The starting design is an 85-residue minibinder that lays its second and third helices against a helical face of the target, a DUF2383 domain-containing protein from Bacillota. All structures and binding outcomes here are computed predictions, with nothing measured.

Target: MKRDDAEVLREVQKNTEMAMKAIDTISDKVYDDDLAVQLSKQALKYSEIHNKALDRILEGKAEPYRTNNISQMMLVGGIHSNTLFNTSTSHIAEMLIQGSSRGITDMCKSLNHHERAENTSLEIAKELMDFEEKNIERLKKYL

Starting design: DLEEEIAALLREVKEVVEEAKSGSPGKSLRELSKLLFKVDQMYADLAEGHEDYDRYREILRVVRELIADAIRELRRYLERRREDE

A model of the two together, with the target as the first chain:
């Protein structure tokens, strides 16, 4: 497996793991049933994309992304800090939109630094970015 | 032990699905989503050098699909209820 393909796929794995961790962390604060349904759809899709990326990394005999416990602790702490005094549906949607936007930004940076990535790695990265754009659009109605 | 972790996960899925039938489908969706994340973490952590790597990898894929199917069914149930309102 080419180095650039592996790097892009590791970024996909990282982004989907962080996104699923964010959903896991915020889920107990989601009271709106429509938002709960939306987040379950997001969790399913993040899980699908995560496993596509991981399966491709392992098939290519590359090293998968290793979960960074410090990064996950910072994500969890940030969510709790932001929702300590405000758990309104609008505020939660705003946080989720910002997370999706950051995920798109991180993927774009990875693709720009790994220009030799091709074929399936690019398709999976584009699938994630396209999905995150749709998440932002769907979440706007809760603002 | 991985086998014990999988057995515990499956019991938890069964309990959440049963609780959804008795009247808390929104809570059950959130709990199933947490279990989906857990099985994906187990899948990512599975070492390629494990003596039963291929077998456990396939078992975790099956467990993931069971959870995903439960989420899809619960989501469809909630969506049908909204249409009837």
């Amino acid at each position: 497996m080419k180095r650039d393909d592996a790097e892009v796929l590791r970024e996909v794995q990282k982004n989907t793991e962080m996104a699923m961790k964010a959903i896991d962390t915020i889920s107990d604060k989601v009271y709106d049933d429509d938002l709960a349904v939306q987040l379950s759809k997001q969790a399913l899709k993040y899980s699908e994309i995560h496993n596509k990326a991981l399966d491709r990394i392992l098939e290519g005999k590359a090293e998968p992304y290793r979960t960074n416990n410090i990064s996950q602790m910072m994500l969890v702490g940030g969510i709790h800090s932001n929702t300590l005094f405000n758990t309104s549906t609008s505020h939660i949607a705003e946080m989720l939109i910002q997370g999706s936007s950051r995920g798109i930004t991180d993927m774009c940076k990875s693709l720009n630094h790994h220009e030799r990535a091709e074929n399936t790695s690019l398709e999976i990265a584009k699938e994630l970015m396209d999905f995150e754009e749709k998440n932002i659009e769907r979440l706007k109605k809760y603002l | 032990d991985l086998e014990e972790e999988i057995a515990a996960l499956l019991r938890e899925v069964k309990e959440v699905v049963e609780e959804a039938k008795s009247g808390s489908p929104g809570k059950s969706l959130r709990e199933l989503s947490k279990l989906l994340f857990k099985v994906d973490q187990m899948y990512a952590d599975l070492a390629e050098g494990h003596e039963d790597y291929d077998r456990y990898r396939e078992i975790l894929r099956v467990v993931r699909e069971l959870i995903a199917d439960a989420i899809r069914e619960l989501r469809r149930y909630l969506e049908r209820r909204r249409e009837d309102e």

The binder's second helix runs along the site, from Leu29 beside the target's Val37 to Tyr43 beside its Asp55. The third helix adds nonpolar contacts and salt bridges. Each round alters the working design, the best so far.

Round 1 pairs p.Phe37Lys with p.Ile71Val. The binder's Phe37 rests on the target's Met20, Lys21 and Asp24, and Ile71 on its Leu44. Following these changes, the complex shows severely impaired predicted binding. No reliable pose emerges. Both changes give up nonpolar surface, and either could be responsible.

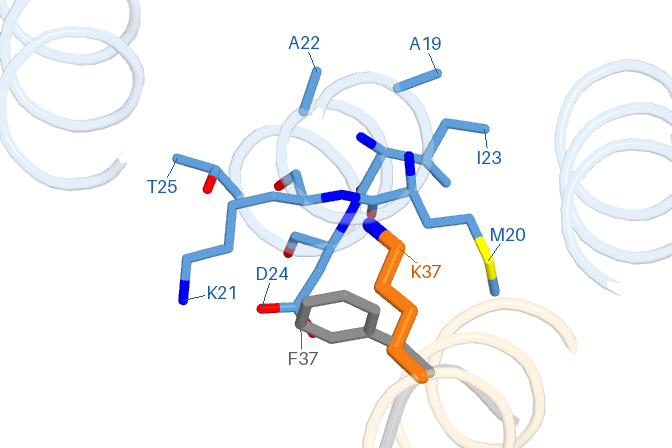
Here p.Phe37Lys is laid onto the earlier pose near target Met20, Lys21 and Asp24, with the old side chain gray, the new one orange and target residues blue. These views use one predicted model apiece and draw its polar contacts as dashes; the text counts only contacts that most of the models share.

Round 2 tries p.Ala44Gly and p.Arg64Tyr. Ala44 grazes the target's Gln13, Glu17, His50 and Leu54, while Arg64 hydrogen-bonds to its Ser47. The variant is predicted to bind far less strongly than the working design, and its placement is uncertain. Glycine may loosen the second helix, or a rigid ring may fit poorly where arginine could bend.

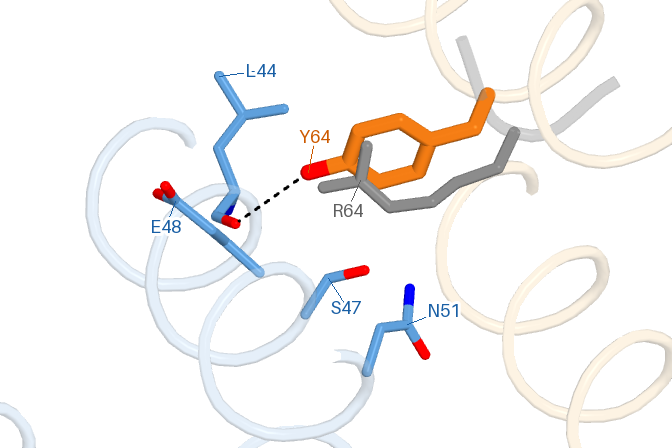
The p.Arg64Tyr change, with target Leu44, Ser47, Glu48 and Asn51.

Round 3 brings p.Lys34Arg and p.Leu78Ile. Lys34 forms salt bridges with the target's Asp24 and Asp28 and hydrogen bonds with Ser27 and the Asp24 backbone. Leu78 touches target Val37. All told, the variant is expected to bind about the same, so the working design stays. Ile78 still reaches Val37, while Arg34 merely leans on Asp24, suggesting that lysine's exact polar network is dispensable.

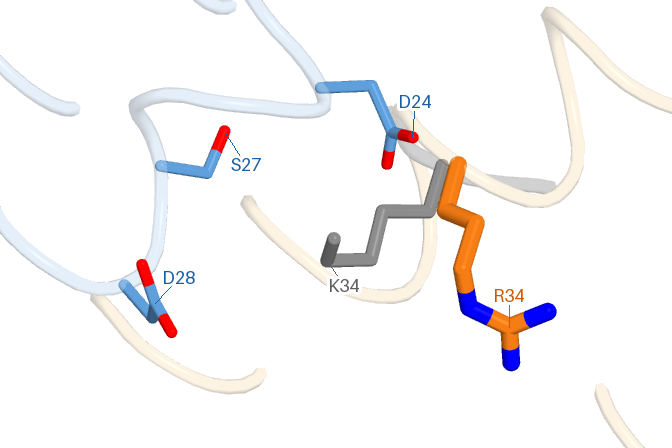
The p.Lys34Arg change, with target Asp24, Ser27 and Asp28.

In round 4, p.Lys34Asn replaces that same lysine, and p.Ala68Leu enlarges a third-helix residue that brushes target Leu44. What the pair does to predicted binding is reduce it sharply. The model finds no convincing arrangement. Asparagine removes a positive charge beside the target's aspartates, and leucine may crowd the interface, but this round cannot separate the two.

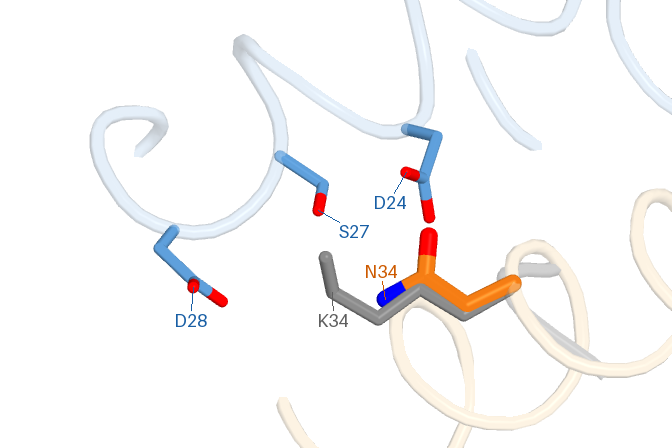
The p.Lys34Asn change, laid onto the earlier pose beside target Asp24, Ser27 and Asp28.

Round 5 makes p.Phe37Tyr, adding a hydroxyl to the ring over target Met20, Lys21 and Asp24. Following this change, modelled binding is essentially unchanged, and Phe37 stays. Tyrosine covers the same residues, with small contact shifts elsewhere, so the shared ring seems to do the work.

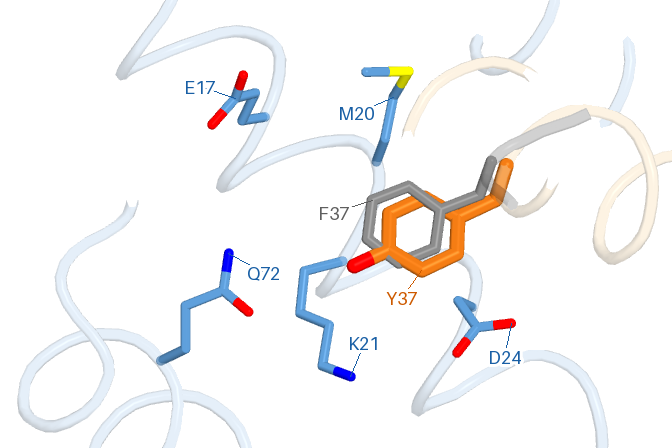
The p.Phe37Tyr change, with target Met20, Lys21 and Asp24.

Round 6 combines p.Leu36Phe and p.Arg82Leu. Leu36 nestles among the target's Met20, Ala43, Leu44 and Ser47, and Arg82 forms a salt bridge with its Asp34. The variant is predicted to bind much less strongly than the working design, with no dependable pose. Phenylalanine may be too large for this central spot, and leucine cannot pair with an aspartate's charge. Either could matter.

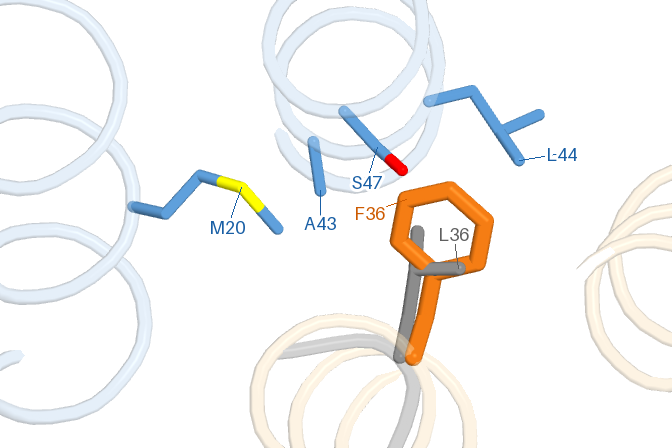
The p.Leu36Phe change, laid onto the earlier pose among target Met20, Ala43, Leu44 and Ser47.

Round 7 introduces p.Arg30Trp and p.Asp40Glu. Arg30 lies against target Ser27 and hydrogen-bonds to its backbone, while Asp40 hydrogen-bonds to target Ser47 and Asn51. All told, the variant is computed to bind more weakly. Trp30 spreads over the target's Ile23, Ser27, Val30, Ala36 and Leu39, and Glu40 meets Met20 and Ser47 and hydrogen-bonds to His50. However, the binder's Lys34 loses its bonds to Asp24, and Leu36 leaves Ala43. The larger side chains may gain contacts at the expense of their neighbors' fit.

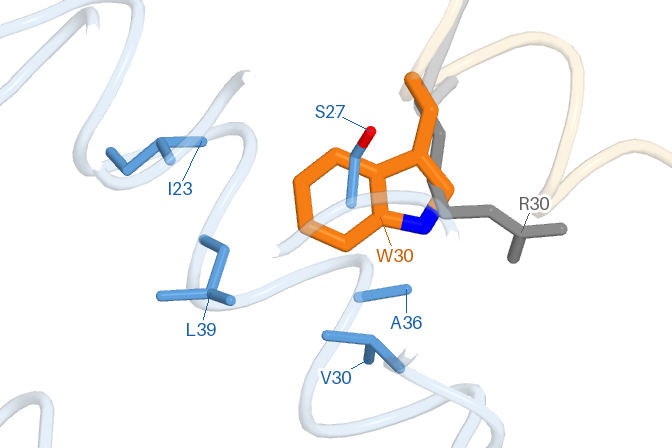
The p.Arg30Trp change, with target Ile23, Ser27, Val30, Ala36 and Leu39.

Round 8 tests p.Tyr43Leu. Tyr43 lies across the target's Asn51, Leu54 and Asp55 and hydrogen-bonds to that aspartate. The effect on predicted binding is a steep reduction, and no trustworthy pose remains. Leucine has neither the ring nor the hydroxyl, so it probably cannot anchor this end of the helix.

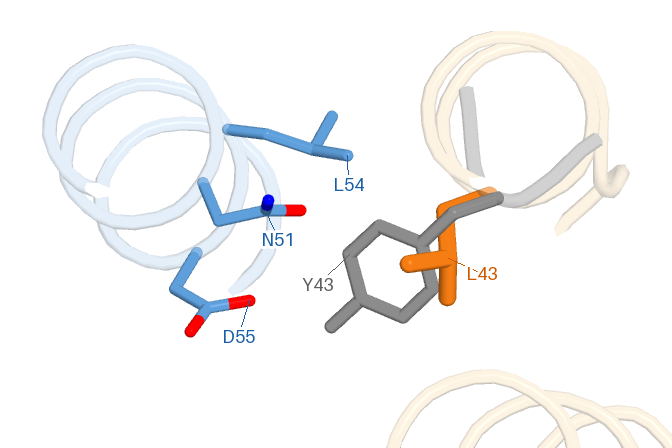
The p.Tyr43Leu change, with target Asn51, Leu54 and Asp55.

Round 9 joins p.Glu51Ala with p.Arg75Val. Glu51 is a loop residue with no lasting target contact, and Arg75 lies against the target's Val37 and Lys41. Following these changes, the complex shows greatly improved predicted binding, and both enter the working design. Val75 touches the same residues, Ala51 stays clear, and the binder's Ser33 gains a hydrogen bond to target Ser40. Valine plausibly suits nonpolar Val37 while removing a positive charge beside Lys41, though the loop change may also contribute.

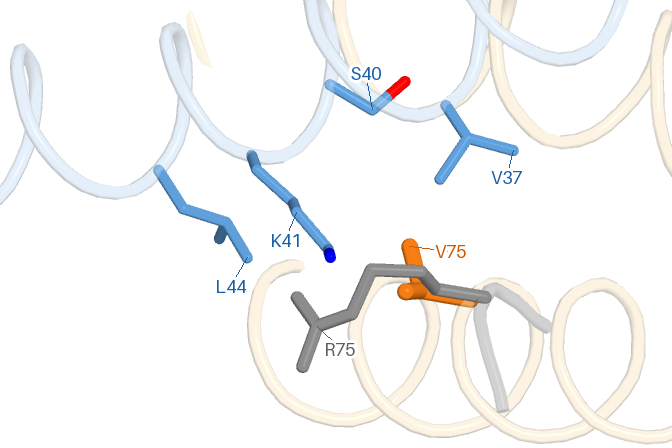
The p.Arg75Val change, with target Val37, Ser40, Lys41 and Leu44.

Round 10 applies p.Tyr43Leu to this new background, again replacing the ring on target Asn51, Leu54 and Asp55. The variant is predicted to bind far less strongly than the working design. This time there is a pose to inspect: Leu43 only skims Asn51 and Leu54 and misses Asp55, supporting the idea that leucine is too short and nonpolar here.

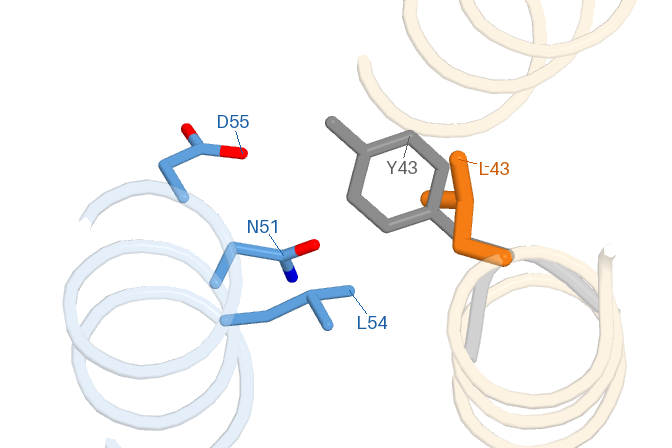
The p.Tyr43Leu change beside target Asn51, Leu54 and Asp55.

Round 11 puts a larger ring in place of that tyrosine and its bond to Asp55, with p.Tyr43Trp. All told, the variant is expected to bind much more weakly. Trp43 rests on target Asn51 and Leu54 but also misses Asp55. An aromatic ring alone appears insufficient, which points to tyrosine's particular shape and hydroxyl.

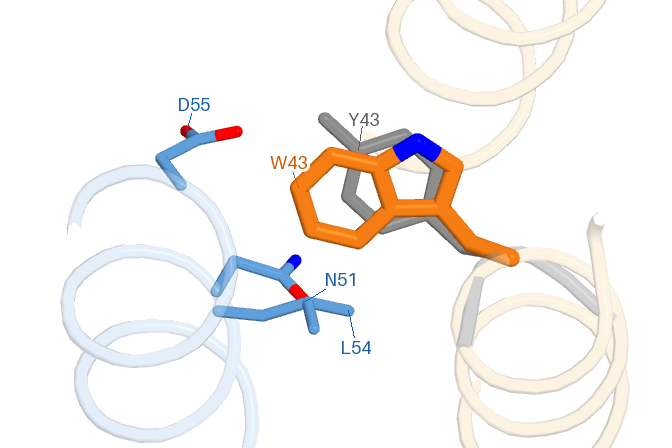
The p.Tyr43Trp change, with target Asn51, Leu54 and Asp55.

Round 12 makes p.Asp40Val at the residue that hydrogen-bonds to target Ser47 and Asn51. What this does to predicted binding is improve it, and Val40 joins the working design. Valine sits against the target's Met20, Ser47 and His50, although the binder's Ser33 loses its bond to Ser40 and Leu36 leaves Met20. Burying a carboxylate is costly, so a compact nonpolar group may be worth more here than aspartate's hydrogen bonds. Glutamate reached the same residues in round 7 but kept the charge.

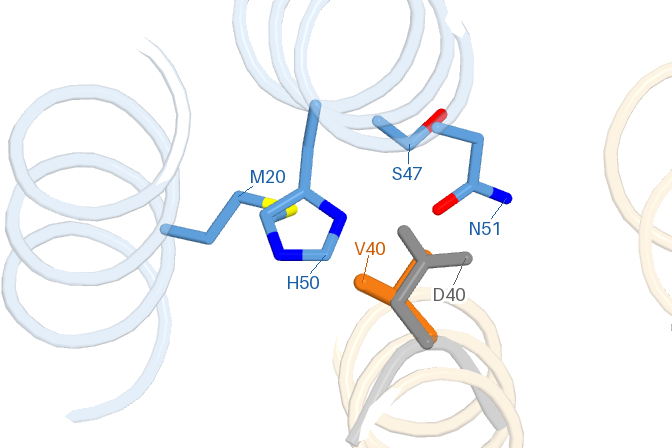
The p.Asp40Val change, with target Met20, Ser47, His50 and Asn51.

Round 13 revisits p.Phe37Tyr, over target Met20, Lys21 and Asp24, now with Val40 nearby. Following the change, computed binding is about the same, and phenylalanine remains. Tyrosine again reproduces the contacts, with no apparent benefit from its hydroxyl.

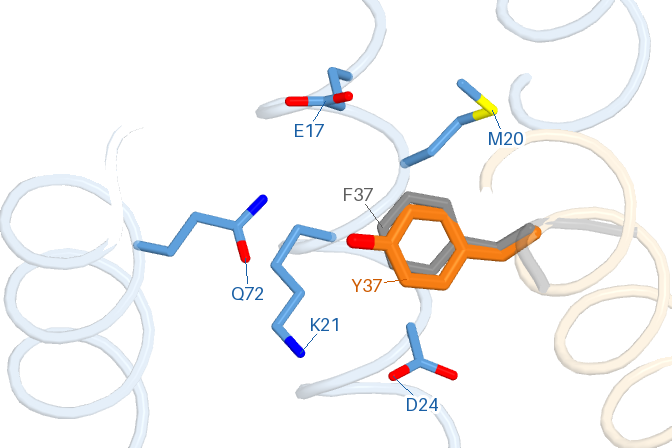
The p.Phe37Tyr change beside target Met20, Lys21 and Asp24.

Round 14 tries p.Arg81Asn, at a third-helix position with no persistent target contact. The variant is predicted to bind about as strongly as the working design and is not kept. Asparagine makes no stable contact either, which probably explains the indifference.

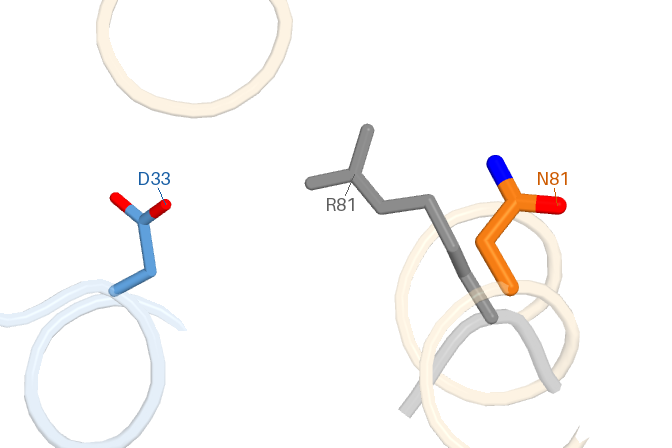
The p.Arg81Asn change, with target Asp33.

Round 15 takes p.Ala68Leu alone, at the alanine that lightly touches target Leu44. All told, modelled binding is much weaker. Leu68 presses on target Ser47, and on the other helix Lys34 loses its bonds to Asp24 and Ser27. The extra bulk probably shifts how the binder sits. This change could be enough to account for round 4, leaving the effect of p.Lys34Asn unknown.

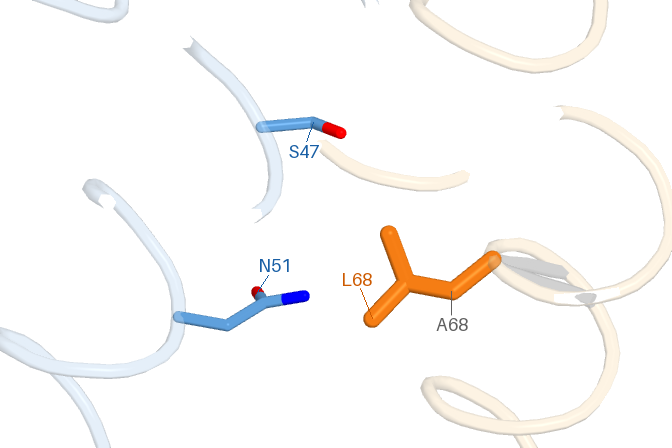
The p.Ala68Leu change, with the old binder laid onto the new pose near target Ser47 and Asn51.

Round 16 makes p.Glu85Gln at the binder's C-terminal residue, which has no consistent target contact. What it does to predicted binding is essentially nothing, so Glu85 stays. Glutamine also remains off the target, where a lost charge would likely matter little.

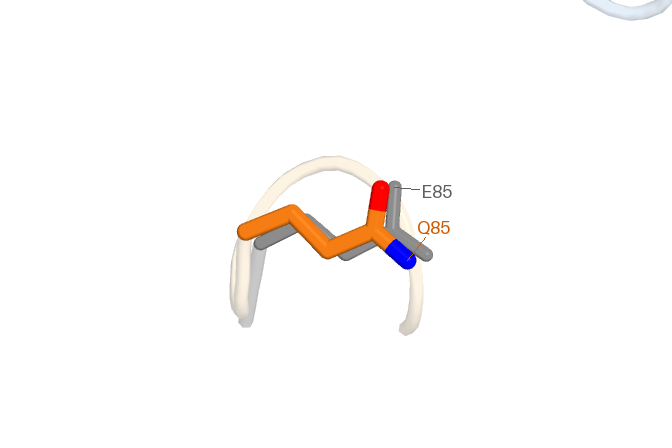
The p.Glu85Gln change, with no target residue close enough to draw.

Round 17 couples p.Leu29Ser with p.Glu85Gln. Leu29 sits against the target's Val37 and Ser40, while Glu85 is away from the interface. Following these changes, the complex shows heavily impaired predicted binding. Ser29 touches target Ala36 and Val37, and contacts rearrange widely: the binder's Leu36 and Arg64 leave Ser47, Arg64 pairs with Glu48, and Val75 leaves Val37. Since p.Glu85Gln alone was neutral, the likely cause is losing leucine's nonpolar bulk.

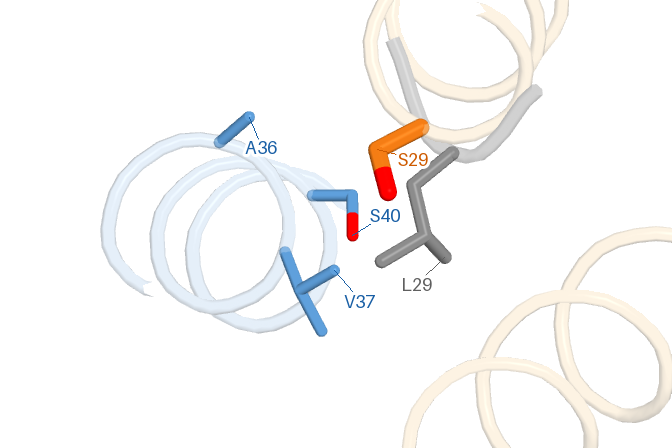
The p.Leu29Ser change, with target Ala36, Val37 and Ser40.

Round 18 combines p.Phe37Tyr, on target Met20, Lys21 and Asp24, with p.Glu85Gln at the free terminus. The variant is expected to bind about as strongly as the working design, and neither change is adopted. Tyr37 keeps the ring's contacts and adds a hydrogen bond to target Gln72. That bond may simply replace one to water.

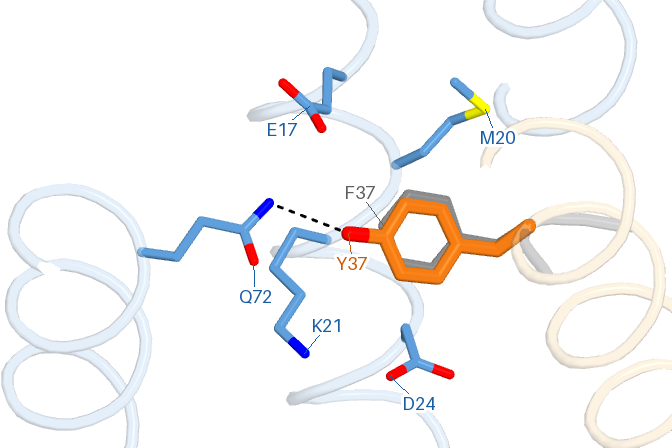
The p.Phe37Tyr change, with target Met20, Lys21, Asp24 and Gln72.

Round 19 tests p.Leu29Arg, replacing the leucine against target Val37 and Ser40. All told, the variant is predicted to bind far more weakly. Arg29 turns toward the target's Ala36 and forms a salt bridge with Asp33. New contacts appear with target Leu54, Leu58 and Arg66, but the binder's Leu36 and Arg64 again leave Ser47, and Tyr43 no longer lies against Asp55. As with serine, a polar replacement seems to unsettle the whole pose.

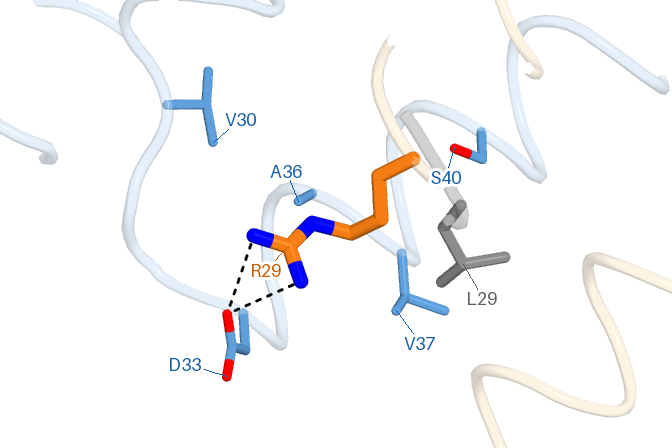
The p.Leu29Arg change, with target Asp33, Ala36, Val37 and Ser40.

The best design overall is the one from round 12, carrying p.Asp40Val, p.Glu51Ala and p.Arg75Val. It has a confidently modelled interface and is predicted to bind far better than the start.

Final design: DLEEEIAALLREVKEVVEEAKSGSPGKSLRELSKLLFKVVQMYADLAEGHADYDRYREILRVVRELIADAIRELVRYLERRREDE

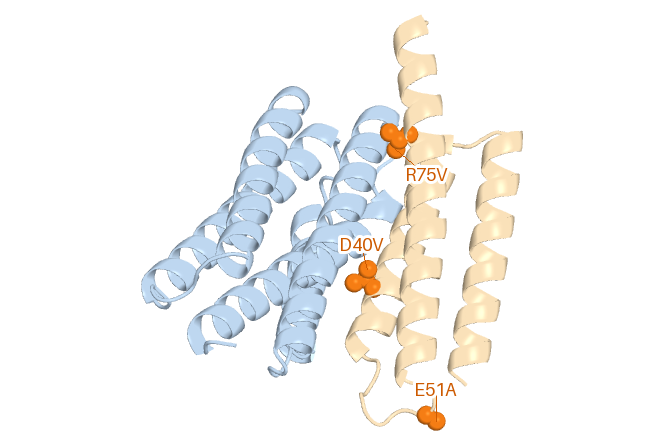
The final complex, with the target pale blue, the binder pale orange and the side chains that differ from the start as orange spheres.

For this target, the predictions favor a closely fitting, largely nonpolar strip on the binder's second helix. They prefer leucine at binder position 29 against target Val37 and Ser40, and compact, uncharged valine at 40 against Met20, Ser47 and His50. Position 43 calls for tyrosine, which reaches target Asp55 where leucine and tryptophan do not. Position 37 accepts phenylalanine or tyrosine over Met20, Lys21 and Asp24. On the third helix, alanine is favored at 68, and so is valine at 75 beside target Val37, though only tested together with alanine at 51.

The binder's Leu36 and Ile71 cover target Leu44, and Arg64 hydrogen-bonds to Ser47, but none was changed alone, so their individual importance is uncertain. Around this core, binder Lys34, Arg61, Glu79 and Arg82 complement the target's Asp24 and Asp28, Asp55, Lys41 and Asp34, respectively. Arginine appears acceptable at 34, and the changes tried at 81 and 85 matter little. The predictions argue against polar residues at 29, bulk at 68, and giving up Tyr43, and they show that an added salt bridge or hydrogen bond need not help, especially when the rest of the interface shifts with it.